The starting design is a nanobody modelled against a DUF2691 domain-containing protein from Paenibacillus. It meets the target's strands and loops with all three of its binding loops (CDR1, CDR2 and CDR3) and part of its framework.

Target sequence: MRGISFEIPNEYGKWLPNILKPIDCKEYNWIIGAGEEYKLQDNDLVSLFPDDVDILKGKELLQFIDTTEPQYIIFADLKAFPLESNLLEIDSYEDFLISDCELILLIVDSVYTSLYCKDVETLNELYANASSLNVDSLTYITDDNNFSKKLKVR

Starting nanobody: EVQLVESGGGVVQPGGSLRLSCAASGFTFSDSIMYWYRQAAGIERELIASITSFGVALYVKSVKGRFTISRDNSENTMYLQMNSLRAEDTGLYYCAKTRPLRVGGLFFFSGGYLYWGQGTLVTVSS

A model of the two together, with the target as the first chain:
């Protein structure tokens, strides 16, 4: 069992905090890959993250994503590393397995969402949480059905 | 080879209308989510609208109610009807797509980046 995949609707929503609800984000440092994430602030669409952000503490991540504004996310690439662990660039599932990274969240093309998680109980909680959201095509990613060659959006 | 070619830009007075086209080739257009972006001078490209393969549209608030995105899958073409144009709508308009990957009935991606056209210039001046 490697992860879960599902499709969020192509609309505004509180996607990142709702998807990550089972995760205590403050227990991790987060590598923020090159993405295209927006929030609706007043009548304007603005960037969700500051320019040139690449590493955030979990508290900082929550300040950006756990707000009242709806989000529209074309690409997202969030990787969680335990505090005091070595941060490592992750390109493949094999890189993920050998690293200290515990969780990867990827969103592509505004809709297609993947979560990879090493801990099976946490992965089952992420599955149950996703099931409570209005998503389509929710399924587990296994060794038999995973053909992704990269674990990054860009 | 993915190709996206924008057309229909021009000079128009405030309150005027333009219709942009995006001709697509080199991929299965009818399966793709398509995007319109614009770029004003000195600013990064900004998203203005998207449309799913099923025709469901999303707009940013600055254009909602004035712009209409549409698609004709039989012509491999996406459109942007721009009404009630304002000076702040001036810029280079791009159509775009991502690179989704589907295998065995599941979706996932191998590297998501946007393909762009060359852009078509819209100038709104009094």

Residues are numbered sequentially along each chain, without an antibody scheme. CDR1 sits against the target's Ile74 and Asp109 to Val111, while CDR2 lies along the target's Asn10 to Tyr12 and Tyr72. The long CDR3 spreads over a patch that includes the target's Phe75, Tyr112 and Phe147.

All structures and binding effects described here are computed, with none measured. Each candidate is compared with the current lead, the best design up to that point.

## Candidate 1: position 35

Q: In CDR1, Tyr35 rests against the target's Ile74 and hydrogen-bonds to its Asp109 and Ser110. What happens with tryptophan in place of Tyr35?

A: The candidate scores below the starting design. It has no reliably modelled position on the target, but the larger ring may fit poorly, and it lacks tyrosine's hydroxyl.

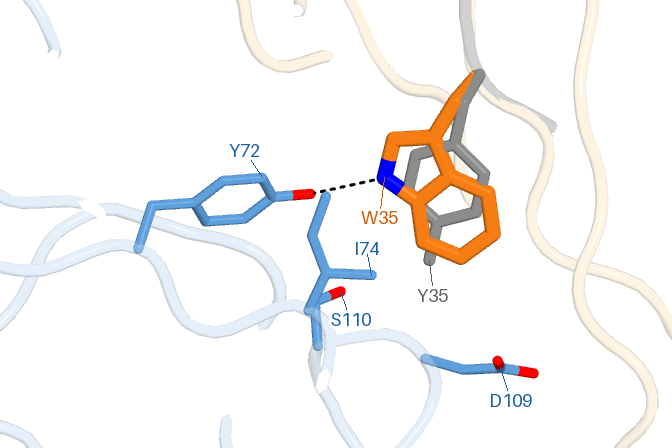
Tryptophan (orange) in place of Tyr35 (gray), with target residues Tyr72, Ile74, Asp109 and Ser110 in blue. Each close-up shows one of several predicted models, with close polar atoms joined by dashes; the text counts only contacts that most of the models share.

## Candidate 2: position 58

Q: Leu58 in CDR2 nestles against the target's Glu11, Tyr12 and Tyr72. How does asparagine in place of Leu58 fare?

A: It is predicted to be very harmful. The binder's placement becomes uncertain, plausibly because a polar amide is a poor replacement for leucine against two aromatic rings.

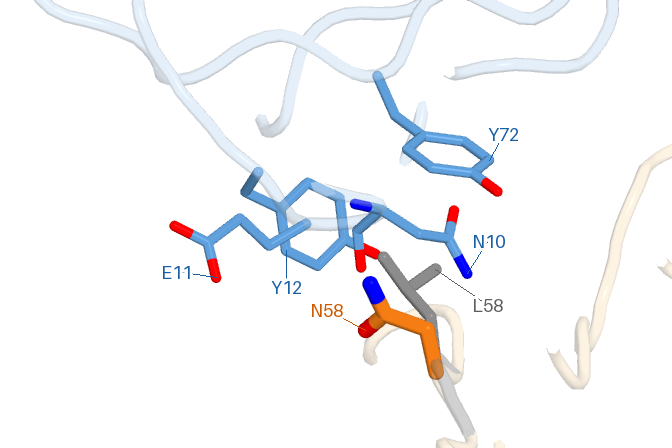
Asparagine in place of Leu58, overlaid on the earlier design's pose, with target Asn10, Glu11, Tyr12 and Tyr72.

## Candidate 3: position 56

Q: Val56 in CDR2 only grazes the target's Asn10. What does serine in place of Val56 do?

A: This candidate scores far above the starting design and becomes the current lead. Ser56 makes a backbone hydrogen bond with target Asn10. A smaller, unbranched side chain may let the loop settle where that bond can form.

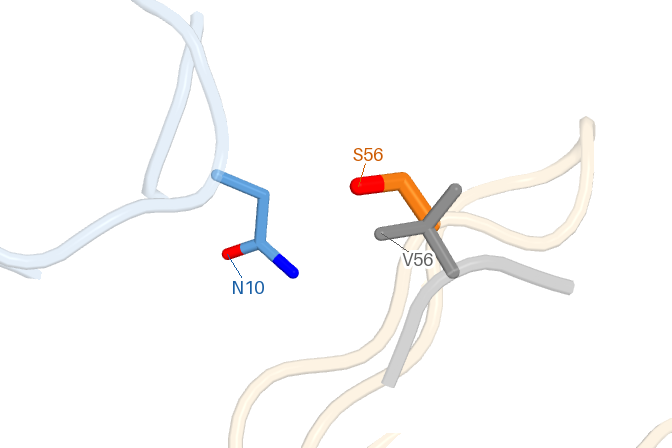
Serine in place of Val56, beside target Asn10.

## Candidate 4: position 112

Q: The binder's Gly112, in CDR3, shares a backbone-to-backbone hydrogen bond with target Val153. What follows from phenylalanine in place of Gly112?

A: The design falls far below the current lead. The hydrogen bond is gone, and the ring merely brushes target Phe75, Val153 and Arg154. Glycine's small size and flexibility probably allow the two backbones to meet.

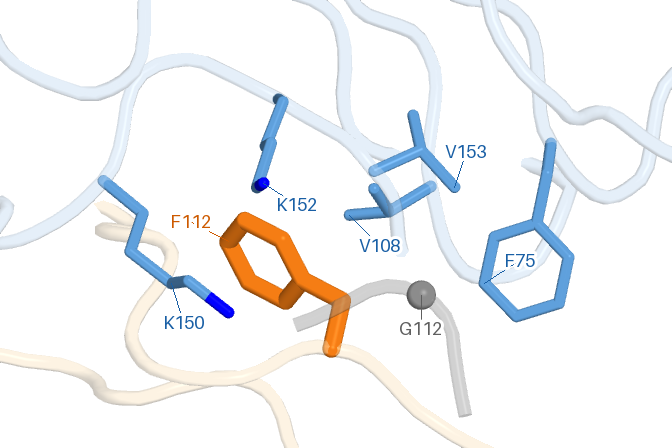
Phenylalanine in place of Gly112, with the old binder overlaid on the new pose near target Phe75, Val108 and Val153.

## Candidate 5: position 33

Q: Ile33 in CDR1 lies against the target's Asp109 and Val111. How does tyrosine in place of Ile33 compare?

A: The substitution is predicted to be very harmful. No dependable arrangement of the complex emerges, though a long aromatic side chain could crowd a site that suits compact isoleucine.

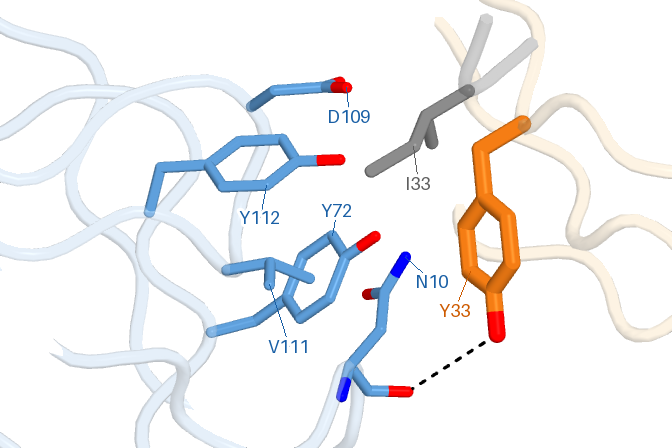
Tyrosine in place of Ile33, with target residues including Asp109 and Val111.

## Candidate 6: position 100

Q: Pro100 in CDR3 has no consistent contact with the target. What is the effect of leucine in place of Pro100?

A: It is predicted to be helpful, and Leu100 joins Ser56 in the current lead. Leucine reaches target Val108 and Tyr112, probably covering nonpolar surface that proline leaves open.

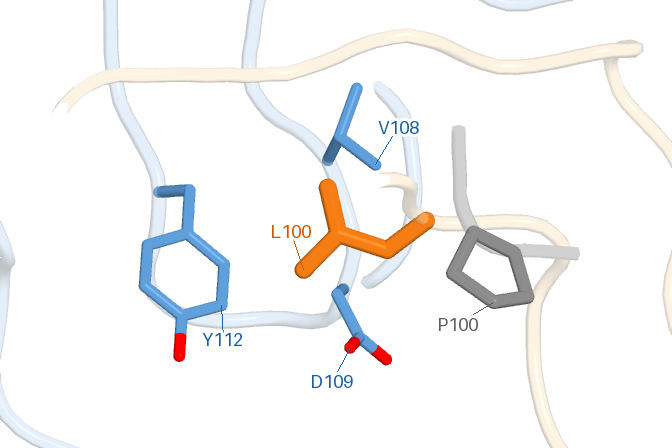
Leucine in place of Pro100, with target Val108, Asp109 and Tyr112.

## Candidate 7: position 57

Q: Ala57 in CDR2 makes glancing contact with target Asn10. What comes of asparagine in place of Ala57?

A: The candidate scores about level with the current lead and is not kept. Asn57 makes the same faint contact, so its amide seems to find no useful partner.

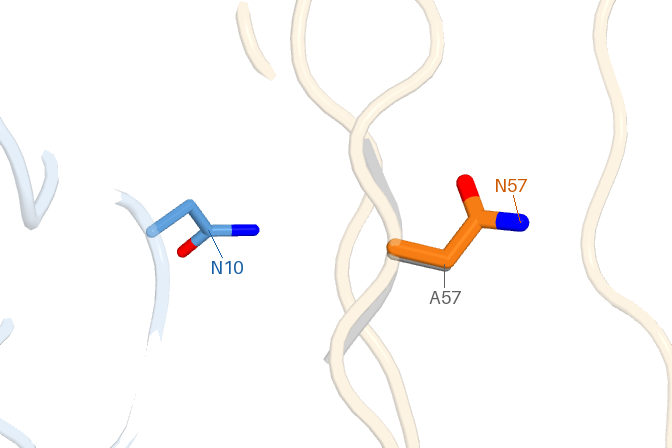
Asparagine in place of Ala57, near target Asn10.

## Candidate 8: position 111

Q: The binder's Gly111, in CDR3, lightly touches target Val153. How does arginine in place of Gly111 fare?

A: It scores below the current lead. Arg111 touches the same residue just as lightly, so the contacts do not explain the drop. The loop may need glycine's flexibility here.

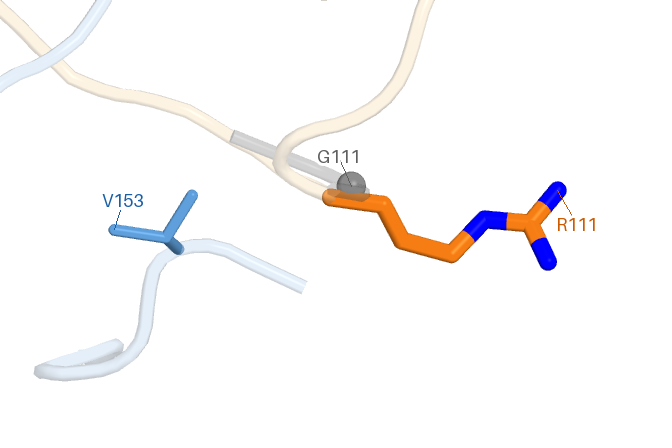
Arginine in place of Gly111, near target Val153.

## Candidate 9: position 106

Q: Leu106 in CDR3 leans on target Asn145. What happens with isoleucine in place of Leu106?

A: The substitution is predicted to be harmless, with no clear gain, so leucine stays. Ile106 skims target Thr139, Asn145 and Phe147, suggesting a site loose enough for either shape.

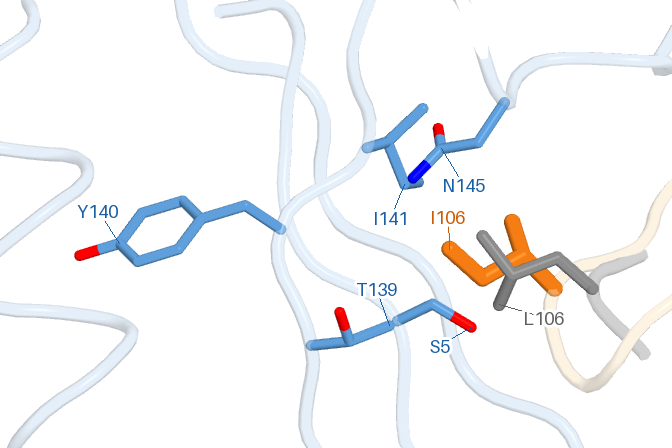
Isoleucine in place of Leu106, with target residues including Thr139, Ile141 and Asn145.

## Candidate 10: position 103

Q: In the current lead, Val103 of CDR3 makes no lasting target contact. What does leucine in place of Val103 do?

A: The two designs score about the same, and valine remains. Leu103 just reaches target Asn146, and binder Phe109 gains contact with target Phe75, apparently without net benefit.

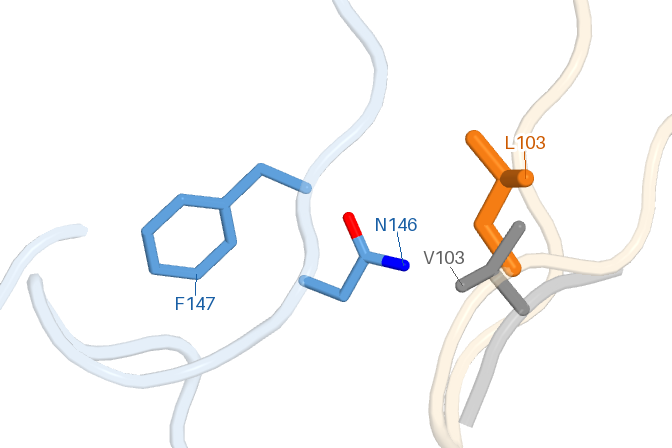
Leucine in place of Val103, with target Asn146 and Phe147.

## Candidate 11: position 58

Q: The binder's Leu58 now sits against target Asn10, Glu11, Tyr12 and Tyr72. How does lysine in place of Leu58 compare?

A: It scores far below the current lead, and the binder cannot be placed with confidence. Despite the nearby glutamate, putting a charge against the two tyrosines is probably costly.

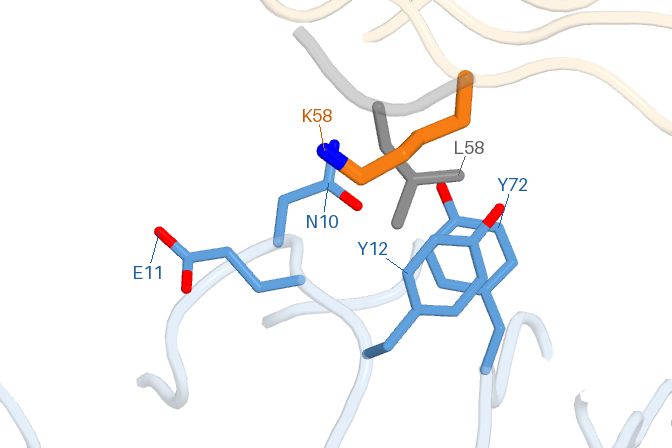
Lysine in place of Leu58, with target Asn10, Glu11, Tyr12 and Tyr72.

## Candidate 12: position 58

Q: With Ser56 and Leu100 present, the binder's Leu58 contacts target Asn10 to Tyr12 and Tyr72. What does asparagine in place of Leu58 do in this setting?

A: Again it is predicted to be very harmful. Asn58 touches both tyrosines and hydrogen-bonds to target Tyr12, while binder Phe109 picks up target Phe75. These additions seem unable to repay the loss of leucine's broader, nonpolar fit.

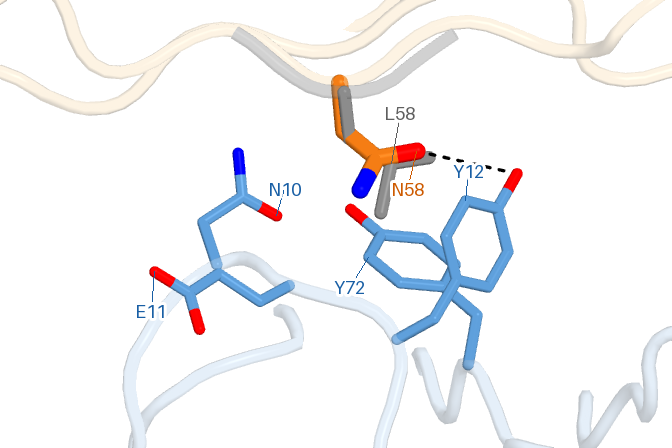
Asparagine in place of Leu58, with target Asn10, Glu11, Tyr12 and Tyr72.

## Candidate 13: position 35

Q: The current lead's Tyr35 contacts target Ile74 and hydrogen-bonds to target Ser110 and Asp109, including the latter's backbone. How does tryptophan in place of Tyr35 fare here?

A: The candidate scores far below the current lead. Trp35 presses against target Ile74 and Asp109 without those hydrogen bonds, the likely cause. Binder Ser56 also loses its bond to target Asn10, and new contacts from binder Phe107, Phe108 and Phe109 do not appear to compensate.

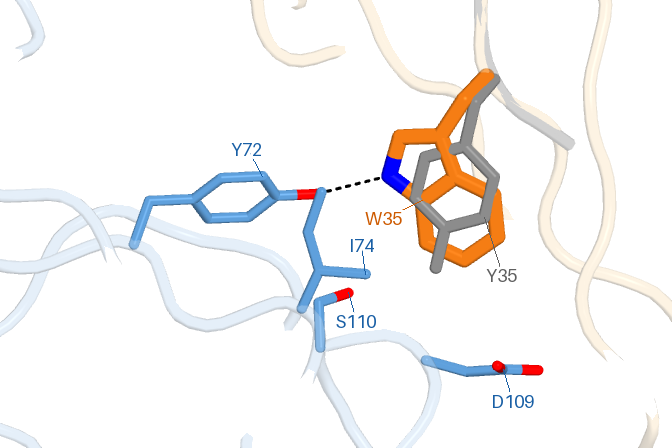
Tryptophan in place of Tyr35, with target Tyr72, Ile74, Asp109 and Ser110.

## Candidate 14: position 109

Q: The binder's Phe109, in CDR3, brushes target Ser148, Lys149 and Lys150. What follows from glutamine in place of Phe109?

A: It is predicted to be harmless but is not carried forward. Gln109 has only faint contacts with target Phe75, Val108, Lys152 and Val153. An aromatic ring seems optional here.

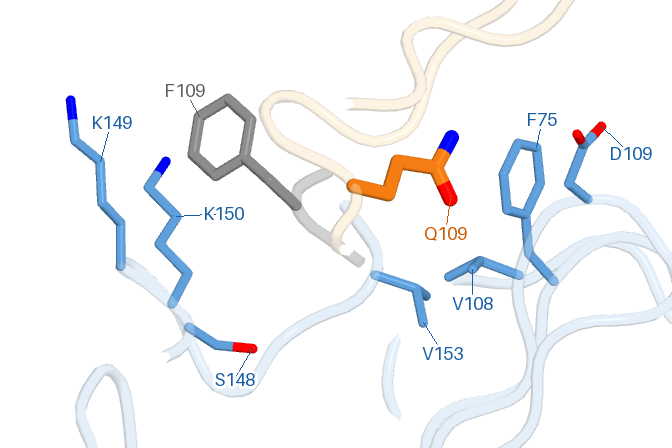
Glutamine in place of Phe109, with target residues including Phe75, Val108, Ser148 and Val153.

## Candidate 15: position 35

Q: The binder's Tyr35 combines contact with target Ile74 and hydrogen bonds to target Asp109 and Ser110. What happens with leucine in place of Tyr35?

A: This is predicted to be very harmful, and the binding geometry is left unresolved. Both leucine and tryptophan lack the hydroxyl, which suggests that nonpolar bulk alone cannot satisfy this site.

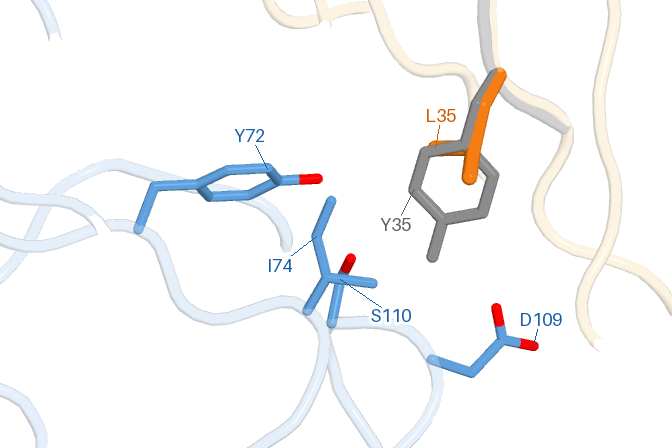
Leucine in place of Tyr35, overlaid on the earlier design's pose, with target Tyr72, Ile74, Asp109 and Ser110.

## Candidate 16: position 107

Q: Phe107 in CDR3 rests on target Ser114. What is the effect of serine in place of Phe107?

A: The candidate scores on a par with the current lead, which stands. Ser107 contacts target Tyr112 instead, so this stretch of loop may adapt to very different side chains.

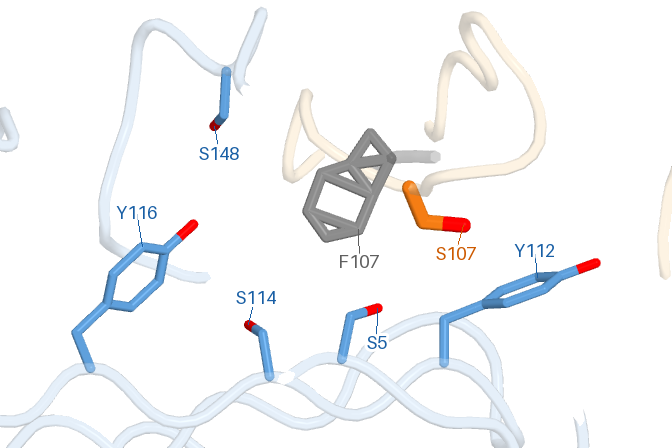
Serine in place of Phe107, with target residues including Ser5, Tyr112 and Ser114.

## Candidate 17: position 98

Q: Thr98 in CDR3 touches target Phe75 and Asp109 and hydrogen-bonds to the aspartate. How does asparagine in place of Thr98 compare?

A: The substitution is predicted to be harmful. Asn98 keeps both neighbours but loses the hydrogen bond, probably because its amide cannot match the placement of threonine's hydroxyl.

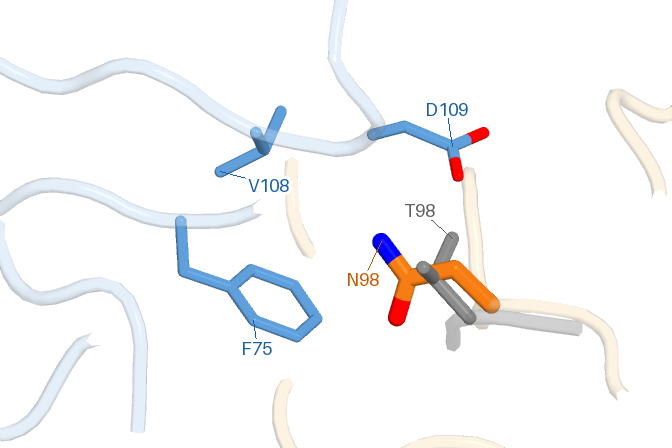
Asparagine in place of Thr98, with target Phe75, Val108 and Asp109.

## Candidate 18: position 113

Q: The binder's Tyr113, in CDR3, has no persistent target contact. What comes of glycine in place of Tyr113?

A: The candidate scores above the current lead and replaces it. Gly113 only grazes target Phe75 and Val153, too little to explain the gain. Removing the ring may help the loop settle.

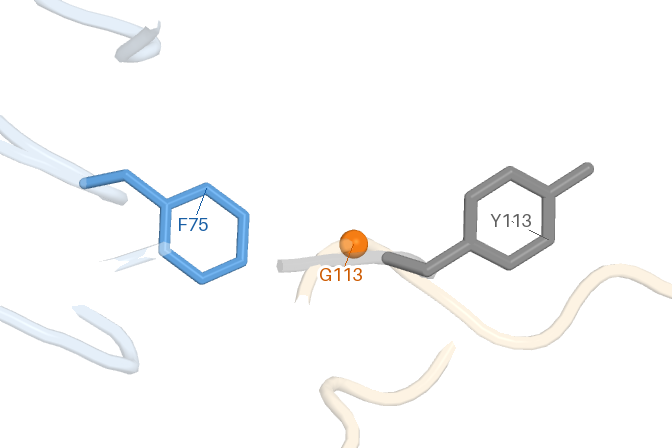
Glycine in place of Tyr113, near target Phe75.

## What the target wants from a binder

The best design carries Ser56, Leu100 and Gly113. It scores far above the starting design, and its interface is predicted with confidence.

Final nanobody: EVQLVESGGGVVQPGGSLRLSCAASGFTFSDSIMYWYRQAAGIERELIASITSFGSALYVKSVKGRFTISRDNSENTMYLQMNSLRAEDTGLYYCAKTRLLRVGGLFFFSGGGLYWGQGTLVTVSS

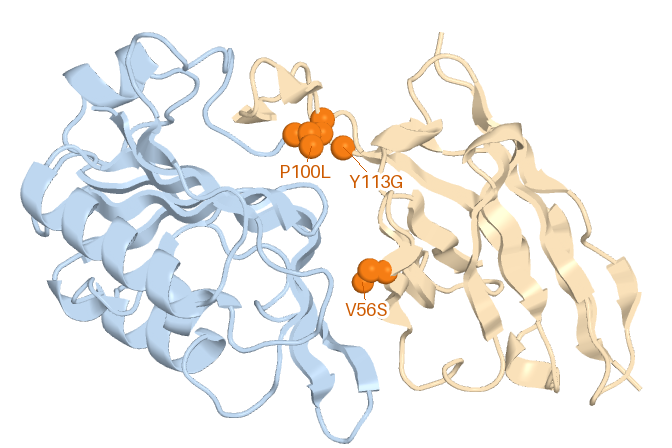
The whole final complex, with the target pale blue, the binder pale orange and the side chains that differ from the start as orange spheres.

The predictions favor hydroxyl groups at binder Tyr35 and Thr98 to hydrogen-bond with target Asp109, and a compact nonpolar Ile33 alongside. In CDR2 they favor nonpolar Leu58 against target Tyr12 and Tyr72, with small Ser56 beside target Asn10. In CDR3 they favor Leu100 against target Val108 and Tyr112, and glycines at binder positions 111 to 113 near target Val153.

The final model also has hydrogen bonds from binder Tyr37 to target Glu36 and from binder Ser50 to target Asn10 and Tyr72, plus a salt bridge between binder Arg102 and target Glu7. No candidate tests their importance. Binder positions 57, 103, 106, 107 and 109 each tolerate the one alternative tried.

For predicted binding, the things to avoid in the binder are a polar or charged residue at 58, a bulky ring at 33, large side chains at 111 or 112, and substitutions that give up the hydrogen bonds at 35 or 98.